# A nanobody against a loop surface of phosphoribosylanthranilate isomerase

A surface built mostly from loops poses an awkward chemical problem. The site considered here, on phosphoribosylanthranilate isomerase, mixes carboxylates and exposed backbone with small nonpolar side chains, and a binder must make up for the water it displaces from each polar group. The structures and binding effects described below are estimates from a structure prediction model, and none has been measured.

Target sequence: MNIDVFGVDRPVVGMVHLAPLPGSPRFAGNRDLIHNRAVHDAEALEAGGVDGVVVENFGDAPFYPDDVPKHVVAEMTTAVSAVADAVDLPVGVNVLRNDAEAALSVAAATGAAFVRVNVHTGARVTDQGVVEGRAQETMRLRERLDADVRVLADVDVKHSAPLGGEGFDPEVVAETVERGLADGVVVSGTGTGHAVDTDRLAAVARRSADLDVETPVFVGSGVTTETVADLLDVADGAIVGTALKRGGRTTYPVDEDRVADLVAAARRDD

Starting nanobody: DVQLQESGGGLVQAGGSLRLSCAASGSTGSFYNMGWWRQAPGKEREFVARIYKDGSTQLADSVKGRFTISIDSAENTLALQMNRLKPEDTAVYYCFAIRGRAYWGQGTQVTVSS

Predicted complex (target, then binder):
Amino acid sequence: MNIDVFGVDRPVVGMVHLAPLPGSPRFAGNRDLIHNRAVHDAEALEAGGVDGVVVENFGDAPFYPDDVPKHVVAEMTTAVSAVADAVDLPVGVNVLRNDAEAALSVAAATGAAFVRVNVHTGARVTDQGVVEGRAQETMRLRERLDADVRVLADVDVKHSAPLGGEGFDPEVVAETVERGLADGVVVSGTGTGHAVDTDRLAAVARRSADLDVETPVFVGSGVTTETVADLLDVADGAIVGTALKRGGRTTYPVDEDRVADLVAAARRDD
Amino acid sequence: DVQLQESGGGLVQAGGSLRLSCAASGSTGSFYNMGWWRQAPGKEREFVARIYKDGSTQLADSVKGRFTISIDSAENTLALQMNRLKPEDTAVYYCFAIRGRAYWGQGTQVTVSS
């Protein structure tokens, strides 16, 4: 099983969006606030019933396109460690914009179970310019570290367009998995909180089903209490951020009641 | 590290019952975030049942009403009571535990004859 770390069918995974880290333009001057918010959000996600969490440096806009400075790696390591200590859930790491080396390094050091990589293969035009996949480096690093860390790769990451491409081609799934060796794929809408194109999701799911290796398909944006059940009829899991936050605002704290409502809708037992 | 050992598998006639047990070592002594998956020959693993941290349970639709997951305090094990077994329930049953990641047992064979 390529992505069996969650221990349930159709897992719901919640986002821990870190407050701005030291060195970012929006850093508020207090590291304790960063850790306290991260732990609070992770505990609220767990209490609400999610099946895993992802820790992400969302507050660090404008993002480095690939390599983050060493001090960001250090700050991410302490934040992820704090989250991993606070909950029993599988923890994932995403280092925006596309620093898979940092994400794997943090995950290996903290015992995290997976990483999310925005561009694993190929290249895309983003708000950070051209961002290139480094699957050859990422997958060799995993071997070098002897890391039991799964790689979830976006195939059409939000806030981006294909470099030189005409549009979405579901063959990118085979490139990402068979040539890039990702353990799973993520499908998103055009931006943070934006609904996924359901025809695209279905095309990715069909292409994934034709692969020789079990390849889970996650929905990575725009999941709400109202949509999660229908999305999970097609997808193998959901990564949820904005809908779980107070007021539906991405930068606000996680709201445990919103988490519980979405999880209940996803499980169809209510 | 968590180590899991399943027991209680075997051969049973359709309509019969089996009780699977999972012993855990290296854990905190609780059975929360634990459960069962199964894998039929030539098929992918599929979810069966889970106990969550708050004590609530989830069962796959294919086994609801027939299977029950519980903690057996007397035996200090996680149990899966399987009633009204069908040939489709034939599989290797794996215990799992989530403690920062999923840990898996070696599995126990359940065979349901028609």

Numbering runs sequentially along each chain and follows no antibody scheme. Every mutation is in the nanobody, and each mutant is built on the running best, initially the starting design.

## CDR1, CDR2 and the acidic rim

Benchmarked against the running best, the mutant with Y to M at position 32 ranks lower for predicted binding. This CDR1 tyrosine has no stable contact with the target, yet the methionine version cannot be placed reliably. The contacts offer no explanation.

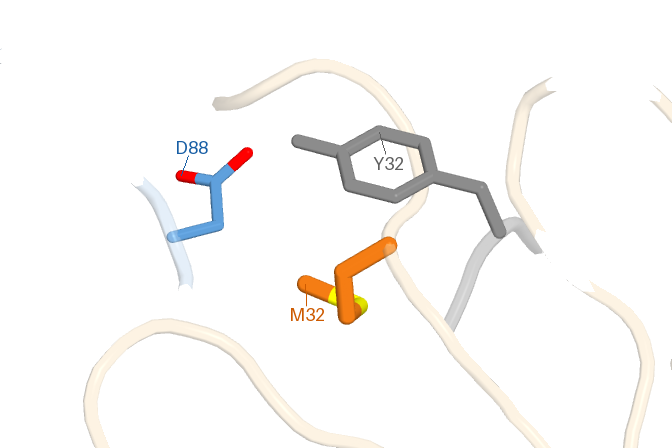
Y to M at position 32 is overlaid on the earlier pose near target D88, with the old side chain gray, the new one orange and target residues blue. Dashes in these pictures mark polar contacts in a single prediction; the text counts only contacts that most of the models share.

What is modeled next is K to R at position 53, which appears to impair binding. The CDR2 lysine forms salt bridges with target E46 and D88, whereas the mutant has no dependable pose. Since arginine keeps the charge, its broader, flat end group may be the difficulty.

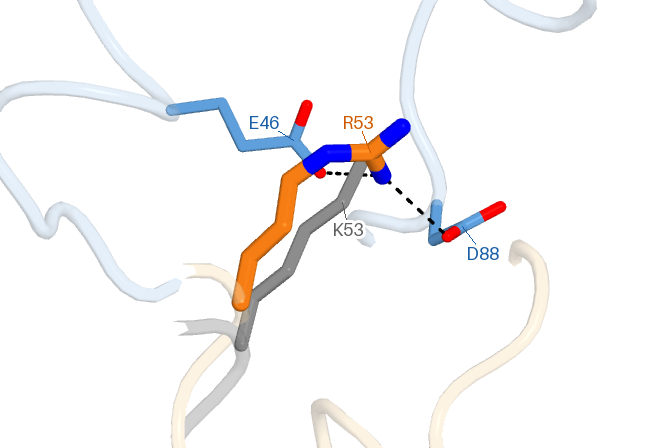
K to R at position 53 is shown with target E46 and D88.

## CDR3 and the target's N-terminal segment

F to Q at position 96 and R to Y at position 101 are evaluated together, and the expected result is a far looser binder. In CDR3, F96 lies against target G7. R101 touches target A113, hydrogen-bonds to the backbone of A112 and D148, and forms a salt bridge with D148, which tyrosine cannot do. The mutant's placement is uncertain, and either mutation could be responsible.

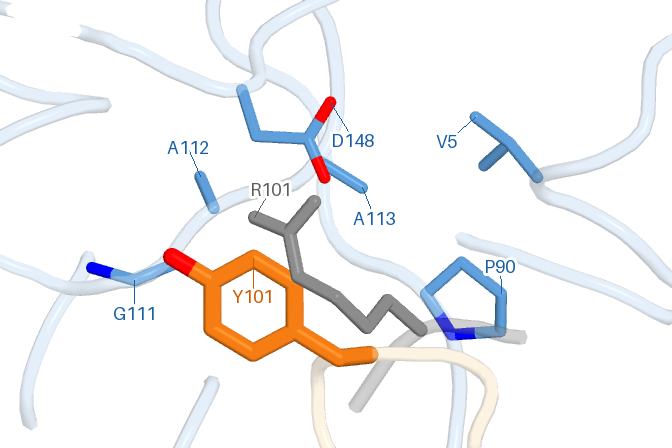
R to Y at position 101 is shown with target V5, P90, A112, A113 and D148.

Taken alone, F to Q at position 96 ranks far below the running best for predicted binding. This mutation is thus enough to unsettle the modeled complex. Target G7 has no side chain, so a flat ring can rest closely on its backbone, a fit that flexible, polar glutamine probably cannot reproduce.

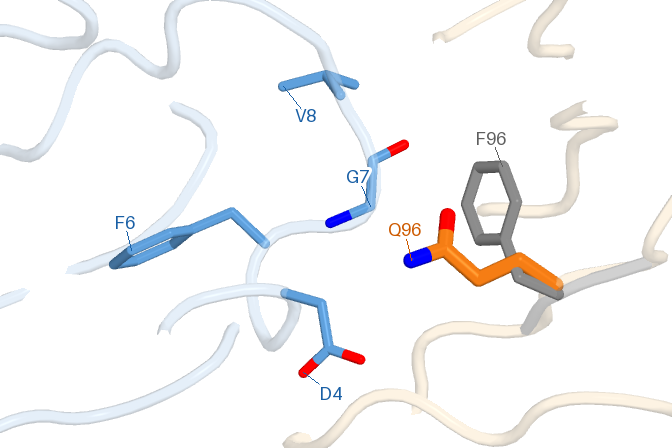
F to Q at position 96 is overlaid on the earlier pose beside target F6, G7 and V8.

## The surface around target D88

A mutant pairing Y to E at position 32 with Y to Q at position 52 appears in the model to bind less well. Binder Y52 leans on and hydrogen-bonds to target R267, while Y32 has no steady partner. No clear pose emerges. Losing the CDR2 ring and adding a negative charge near an acidic surface are both plausible costs.

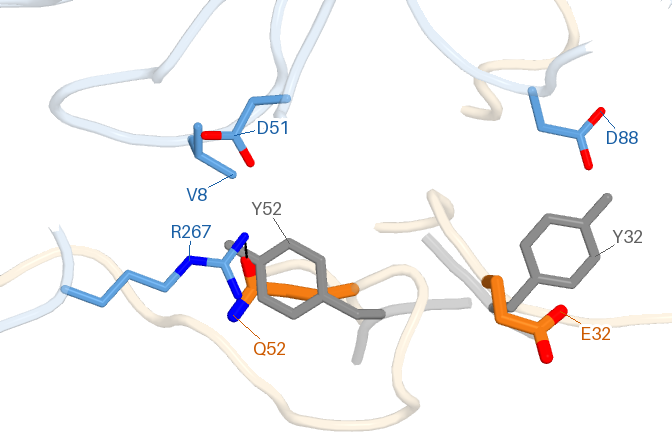
Y to E at position 32 and Y to Q at position 52 are shown with target V8, D51, D88 and R267.

With Y to H at position 32 and G to N at position 100, the binder is predicted to be far tighter. H32 touches and hydrogen-bonds to target D88, which the tyrosine did not engage. Where G100 made a backbone hydrogen bond with target D88, N100 makes one with V91 and also bonds to the backbone of G111.

Nearby, binder R99 gains a backbone bond with target L89, and framework W37 reaches target I3. Binder F47 loses target V8 and D9, and R50 loses its bond to the backbone of target F6. Better backbone pairing along CDR3 may explain the gain, although the two mutations cannot be credited separately. Both enter the running best.

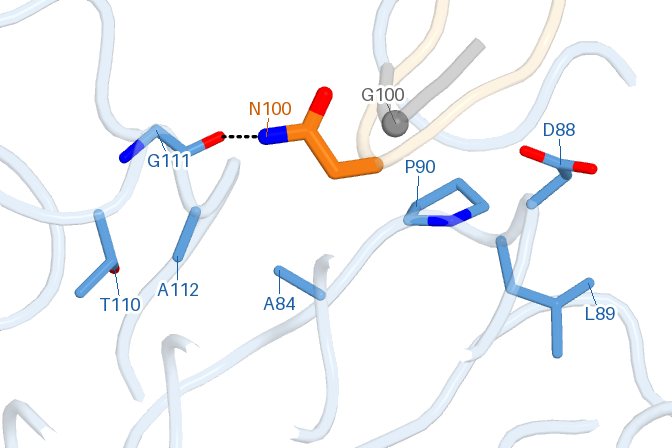
G to N at position 100 is shown with target D88, L89, P90 and G111.

## The tip of CDR3

Against this new running best, R to W at position 99 with R to L at position 101 ranks far lower for computed binding. R99 pairs through its backbone with target L89, and R101 bridges to target D148. The mutant lacks a settled pose, perhaps because two charges complementary to this acidic region give way to hydrophobic groups.

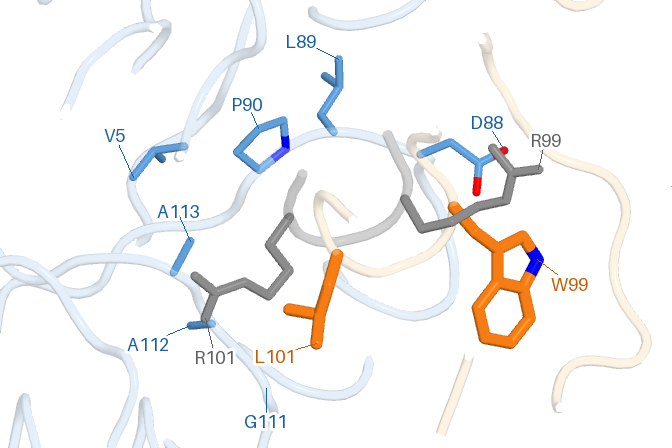
R to W at position 99 and R to L at position 101 are overlaid on the earlier pose near target D88, L89, A112 and A113.

Modeled together, K to N at position 53 and R to F at position 99 appear to impair binding severely. Asparagine cannot keep the salt bridges from K53 to target E46 and D88. Phenylalanine could in principle retain the backbone bond to target L89, but the complex is too uncertain to tell. Again, two positive charges are removed.

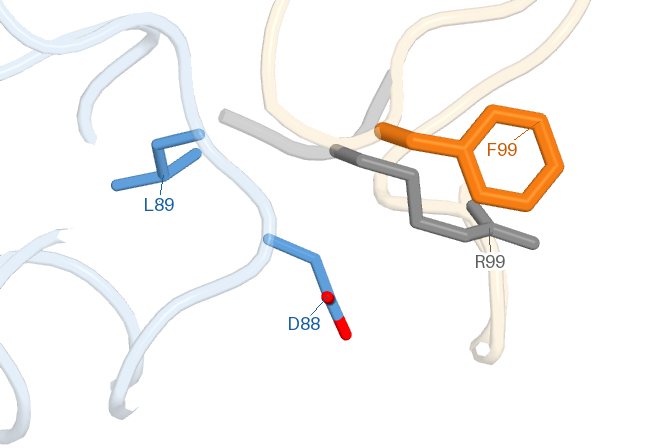
R to F at position 99 is shown with target D88 and L89.

The combination of K to R at position 53 and R to P at position 101 is expected to give a much looser binder. Arginine alters the group facing target E46 and D88, a change already unfavorable in the starting design. Proline removes the salt bridge to target D148 and constrains the CDR3 backbone, which probably adds to the damage. The model finds no reliable placement.

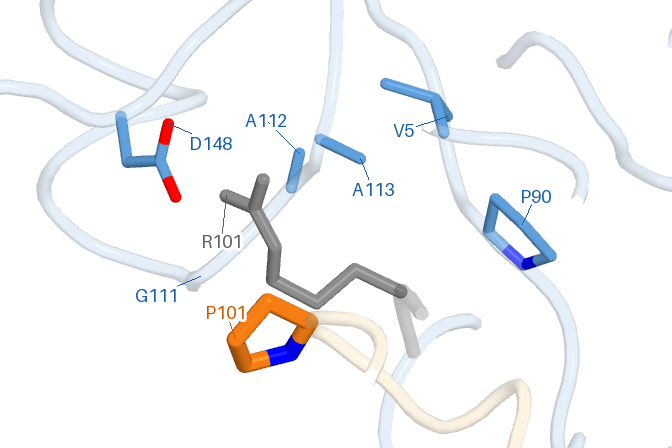
R to P at position 101 is shown with target V5, P90, A112, A113 and D148.

The mutant with R to I at position 50 and R to Q at position 99 ranks far below the running best in predicted binding. Here the local contacts survive: I50 grazes target V8 as the arginine did, and Q99 keeps the backbone bond with target L89. Binder F96 gains contact with target G7, but W37 loses target I3 and N100 loses its pairing with target V91. That lost pairing, or the reduced positive charge, may account for the drop.

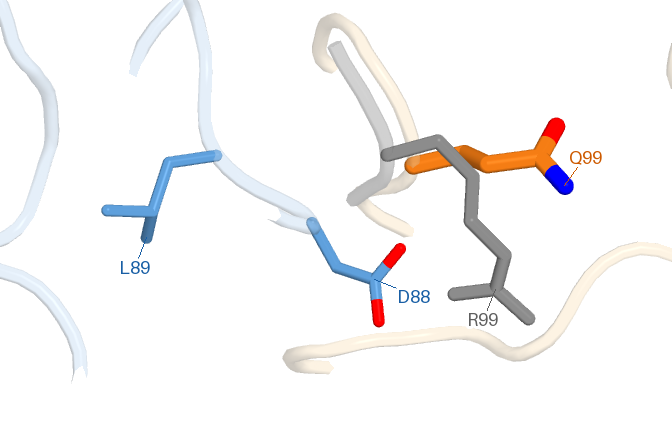
R to Q at position 99 is shown with target D88 and L89.

## The stretch from target D88 to V91

What is modeled in this case is I to V at position 98, and it appears to weaken binding. The shorter CDR3 side chain still rests on target P90, so the visible changes lie elsewhere. Binder H32 gains contact with target L89 but loses its hydrogen bond to D88, and W37 no longer lies against target I3 and G7. Removing one carbon seems to shift how the neighbors sit, and the running best keeps isoleucine.

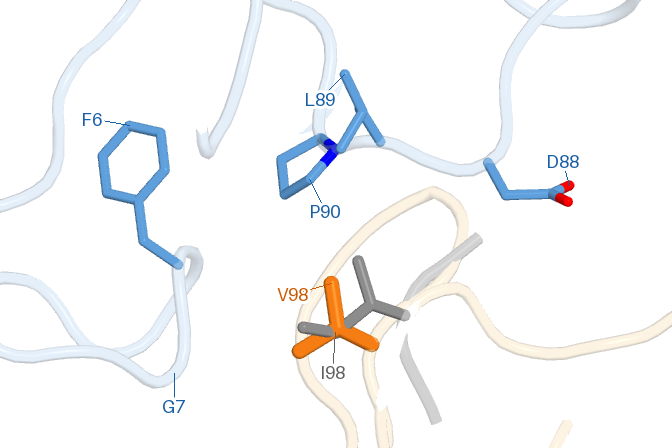
I to V at position 98 is shown with target F6, G7, L89 and P90.

When H to Y at position 32 accompanies I to K at position 98, the predicted result is a far looser binder. The reversion removes the histidine bonded to target D88, while lysine puts a charge where isoleucine covered nonpolar target P90. Either could explain why the pose becomes uncertain.

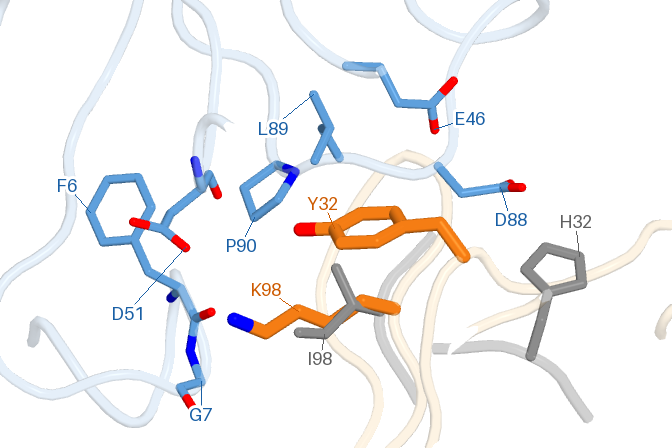
H to Y at position 32 and I to K at position 98 are overlaid on the earlier pose near target D51, D88 and P90.

Benchmarked against the running best, R to Q at position 99 with N to R at position 100 ranks far lower for expected binding. The original residues hydrogen-bond to the target backbone, R99 at L89 and N100 at V91 and G111, and the mutant cannot be docked with confidence. Net charge is unchanged, so the position of the charge or the bulk of arginine at 100 may matter.

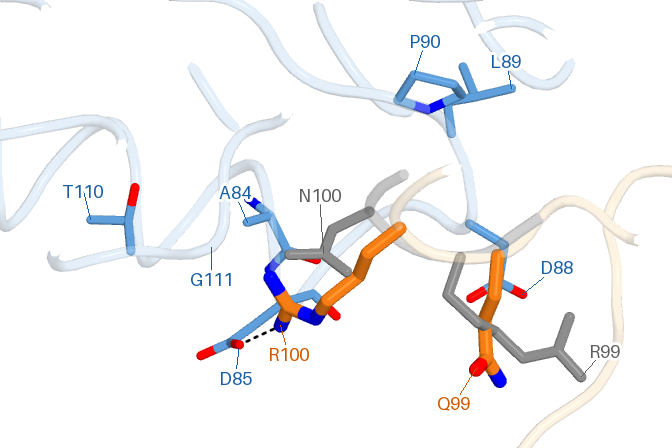
R to Q at position 99 and N to R at position 100 are shown with target D88, L89, P90 and G111.

## CDR1 and the neighboring loops

In the model, N to A at position 33 together with R to K at position 99 enhances binding. N33 hydrogen-bonded to the backbone of target D88, whereas A33 only brushes target V8. K99 preserves the positive charge and the backbone bond with target L89, and it also lies against target D88.

The pose shifts, and binder H32 exchanges its bond to target D88 for contact with D51 and hydrogen bonds to D51 and the backbone of V50. Binder W37 loses some contact with target G7, and K53 loses its salt bridge to target E46. The smaller residue at 33 may permit this rearrangement, although neither mutation is tested alone. Both are carried forward.

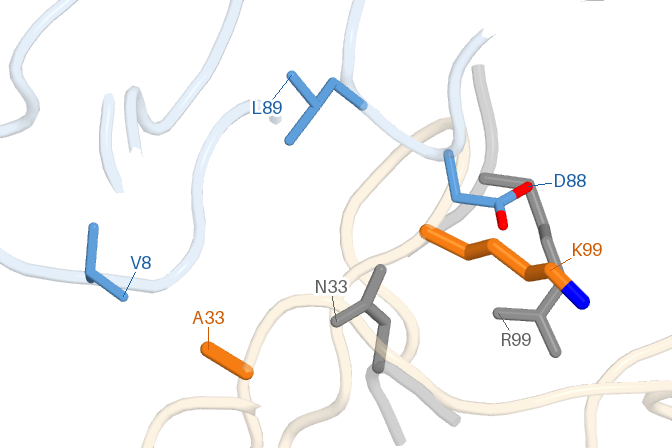
N to A at position 33 and R to K at position 99 are shown with target V8, D88 and L89.

It is G to F at position 29 that is evaluated next, and the resulting binder is predicted to be far looser than the running best. This CDR1 glycine has no lasting target contact, so the interface does not explain why the mutant has no clear pose. The loop may need a backbone conformation that glycine adopts more easily.

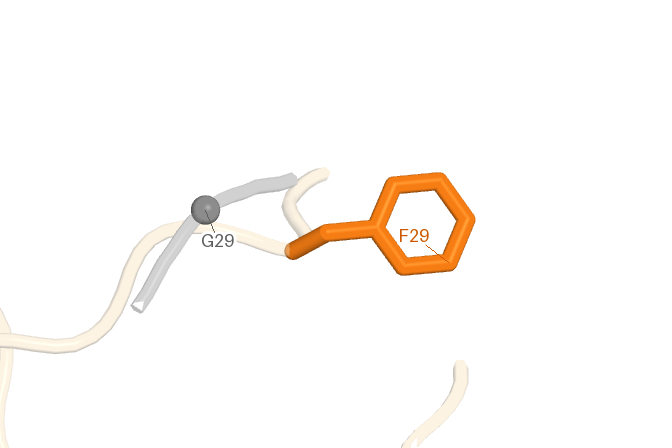
G to F at position 29 is shown, with no target residue close enough to draw.

The mutant with Y to L at position 52 ranks below the running best for computed binding. The tyrosine lies against target V8 and R267 and hydrogen-bonds to D51 and R267, while leucine, lacking ring and hydroxyl, holds no steady contact. Binder H32 also leaves target V50 and D51 for D88, and W37 gains contact with target G7 and V8. The tyrosine therefore seems to support the shifted pose.

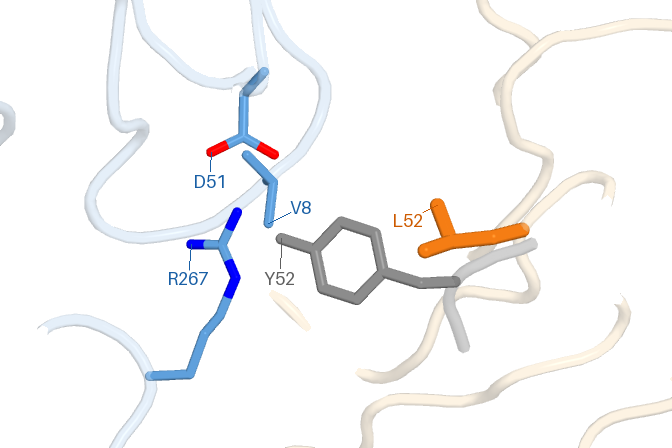
Y to L at position 52 is shown with target V8, D51 and R267.

Modeled again on the present running best, I to V at position 98 appears to enhance binding greatly. Isoleucine here touches target F6, G7 and P90, and valine keeps only P90. Binder E44 and R45 gain contacts with target E214, and binder T57 pairs with the backbone of target D270. Binder Y52 loses its hydrogen bond to target R267, K64 loses nonpolar contact with target D270, and W104 loses target I3.

The same mutation was unfavorable before positions 33 and 99 changed. In the shifted pose, a smaller side chain may let the nanobody settle so that distant residues engage. The valine is retained.

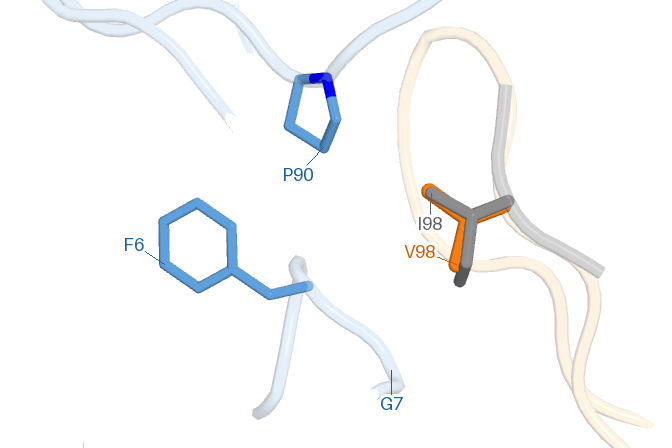
I to V at position 98 is shown with target F6, G7 and P90.

## The assembled interface

The best design overall carries H32, A33, V98, K99 and N100. Its modeled interface is confident, and its predicted binding ranks far above that of the starting nanobody.

Final nanobody: DVQLQESGGGLVQAGGSLRLSCAASGSTGSFHAMGWWRQAPGKEREFVARIYKDGSTQLADSVKGRFTISIDSAENTLALQMNRLKPEDTAVYYCFAVKNRAYWGQGTQVTVSS

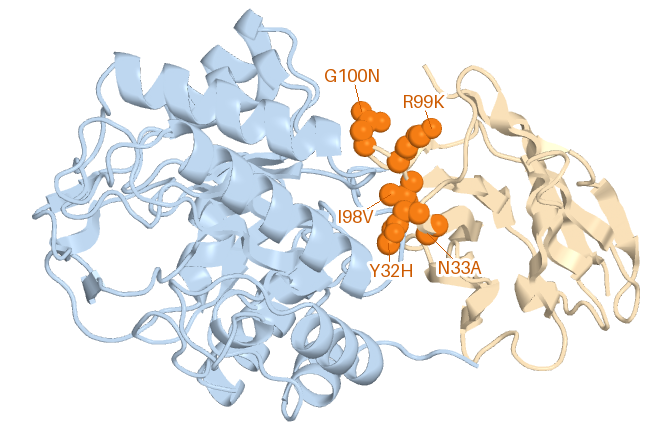
The final complex is shown with the target pale blue, the binder pale orange and the side chains that differ from the start as orange spheres.

The predictions favor a CDR3 that follows the target's exposed backbone, with binder K99 pairing with L89 and binder A102 with V5. They favor an aromatic ring at position 96 over target G7 and V8, and a nonpolar residue at 98 on target P90, its best size depending on the pose. Framework W37 and W104 cover more of the target's N-terminal segment.

The target's acids are best met by positive or hydrogen-bonding groups: lysine at 99 beside D88, arginine at 101 against D148, and histidine at 32 and tyrosine at 52 at D51. At the edges, binder R45, R50 and K64 form salt bridges with target E214, D269 and D270, respectively. Positions 32, 33, 99, 100 and 101 changed in the favored designs only in pairs, or not at all, so their individual contributions remain uncertain, and N100 shows no steady contact in the final pose.

The predictions disfavor glutamine at 96, leucine at 52, methionine at 32, arginine at 53 and a bulky residue in place of G29. Every mutant that removes a positive charge from position 50, 53, 99 or 101 also fares poorly in the model, although each carries a second mutation. The favored binder keeps those charges and its aromatic contacts, with modest side chains at 33 and 98.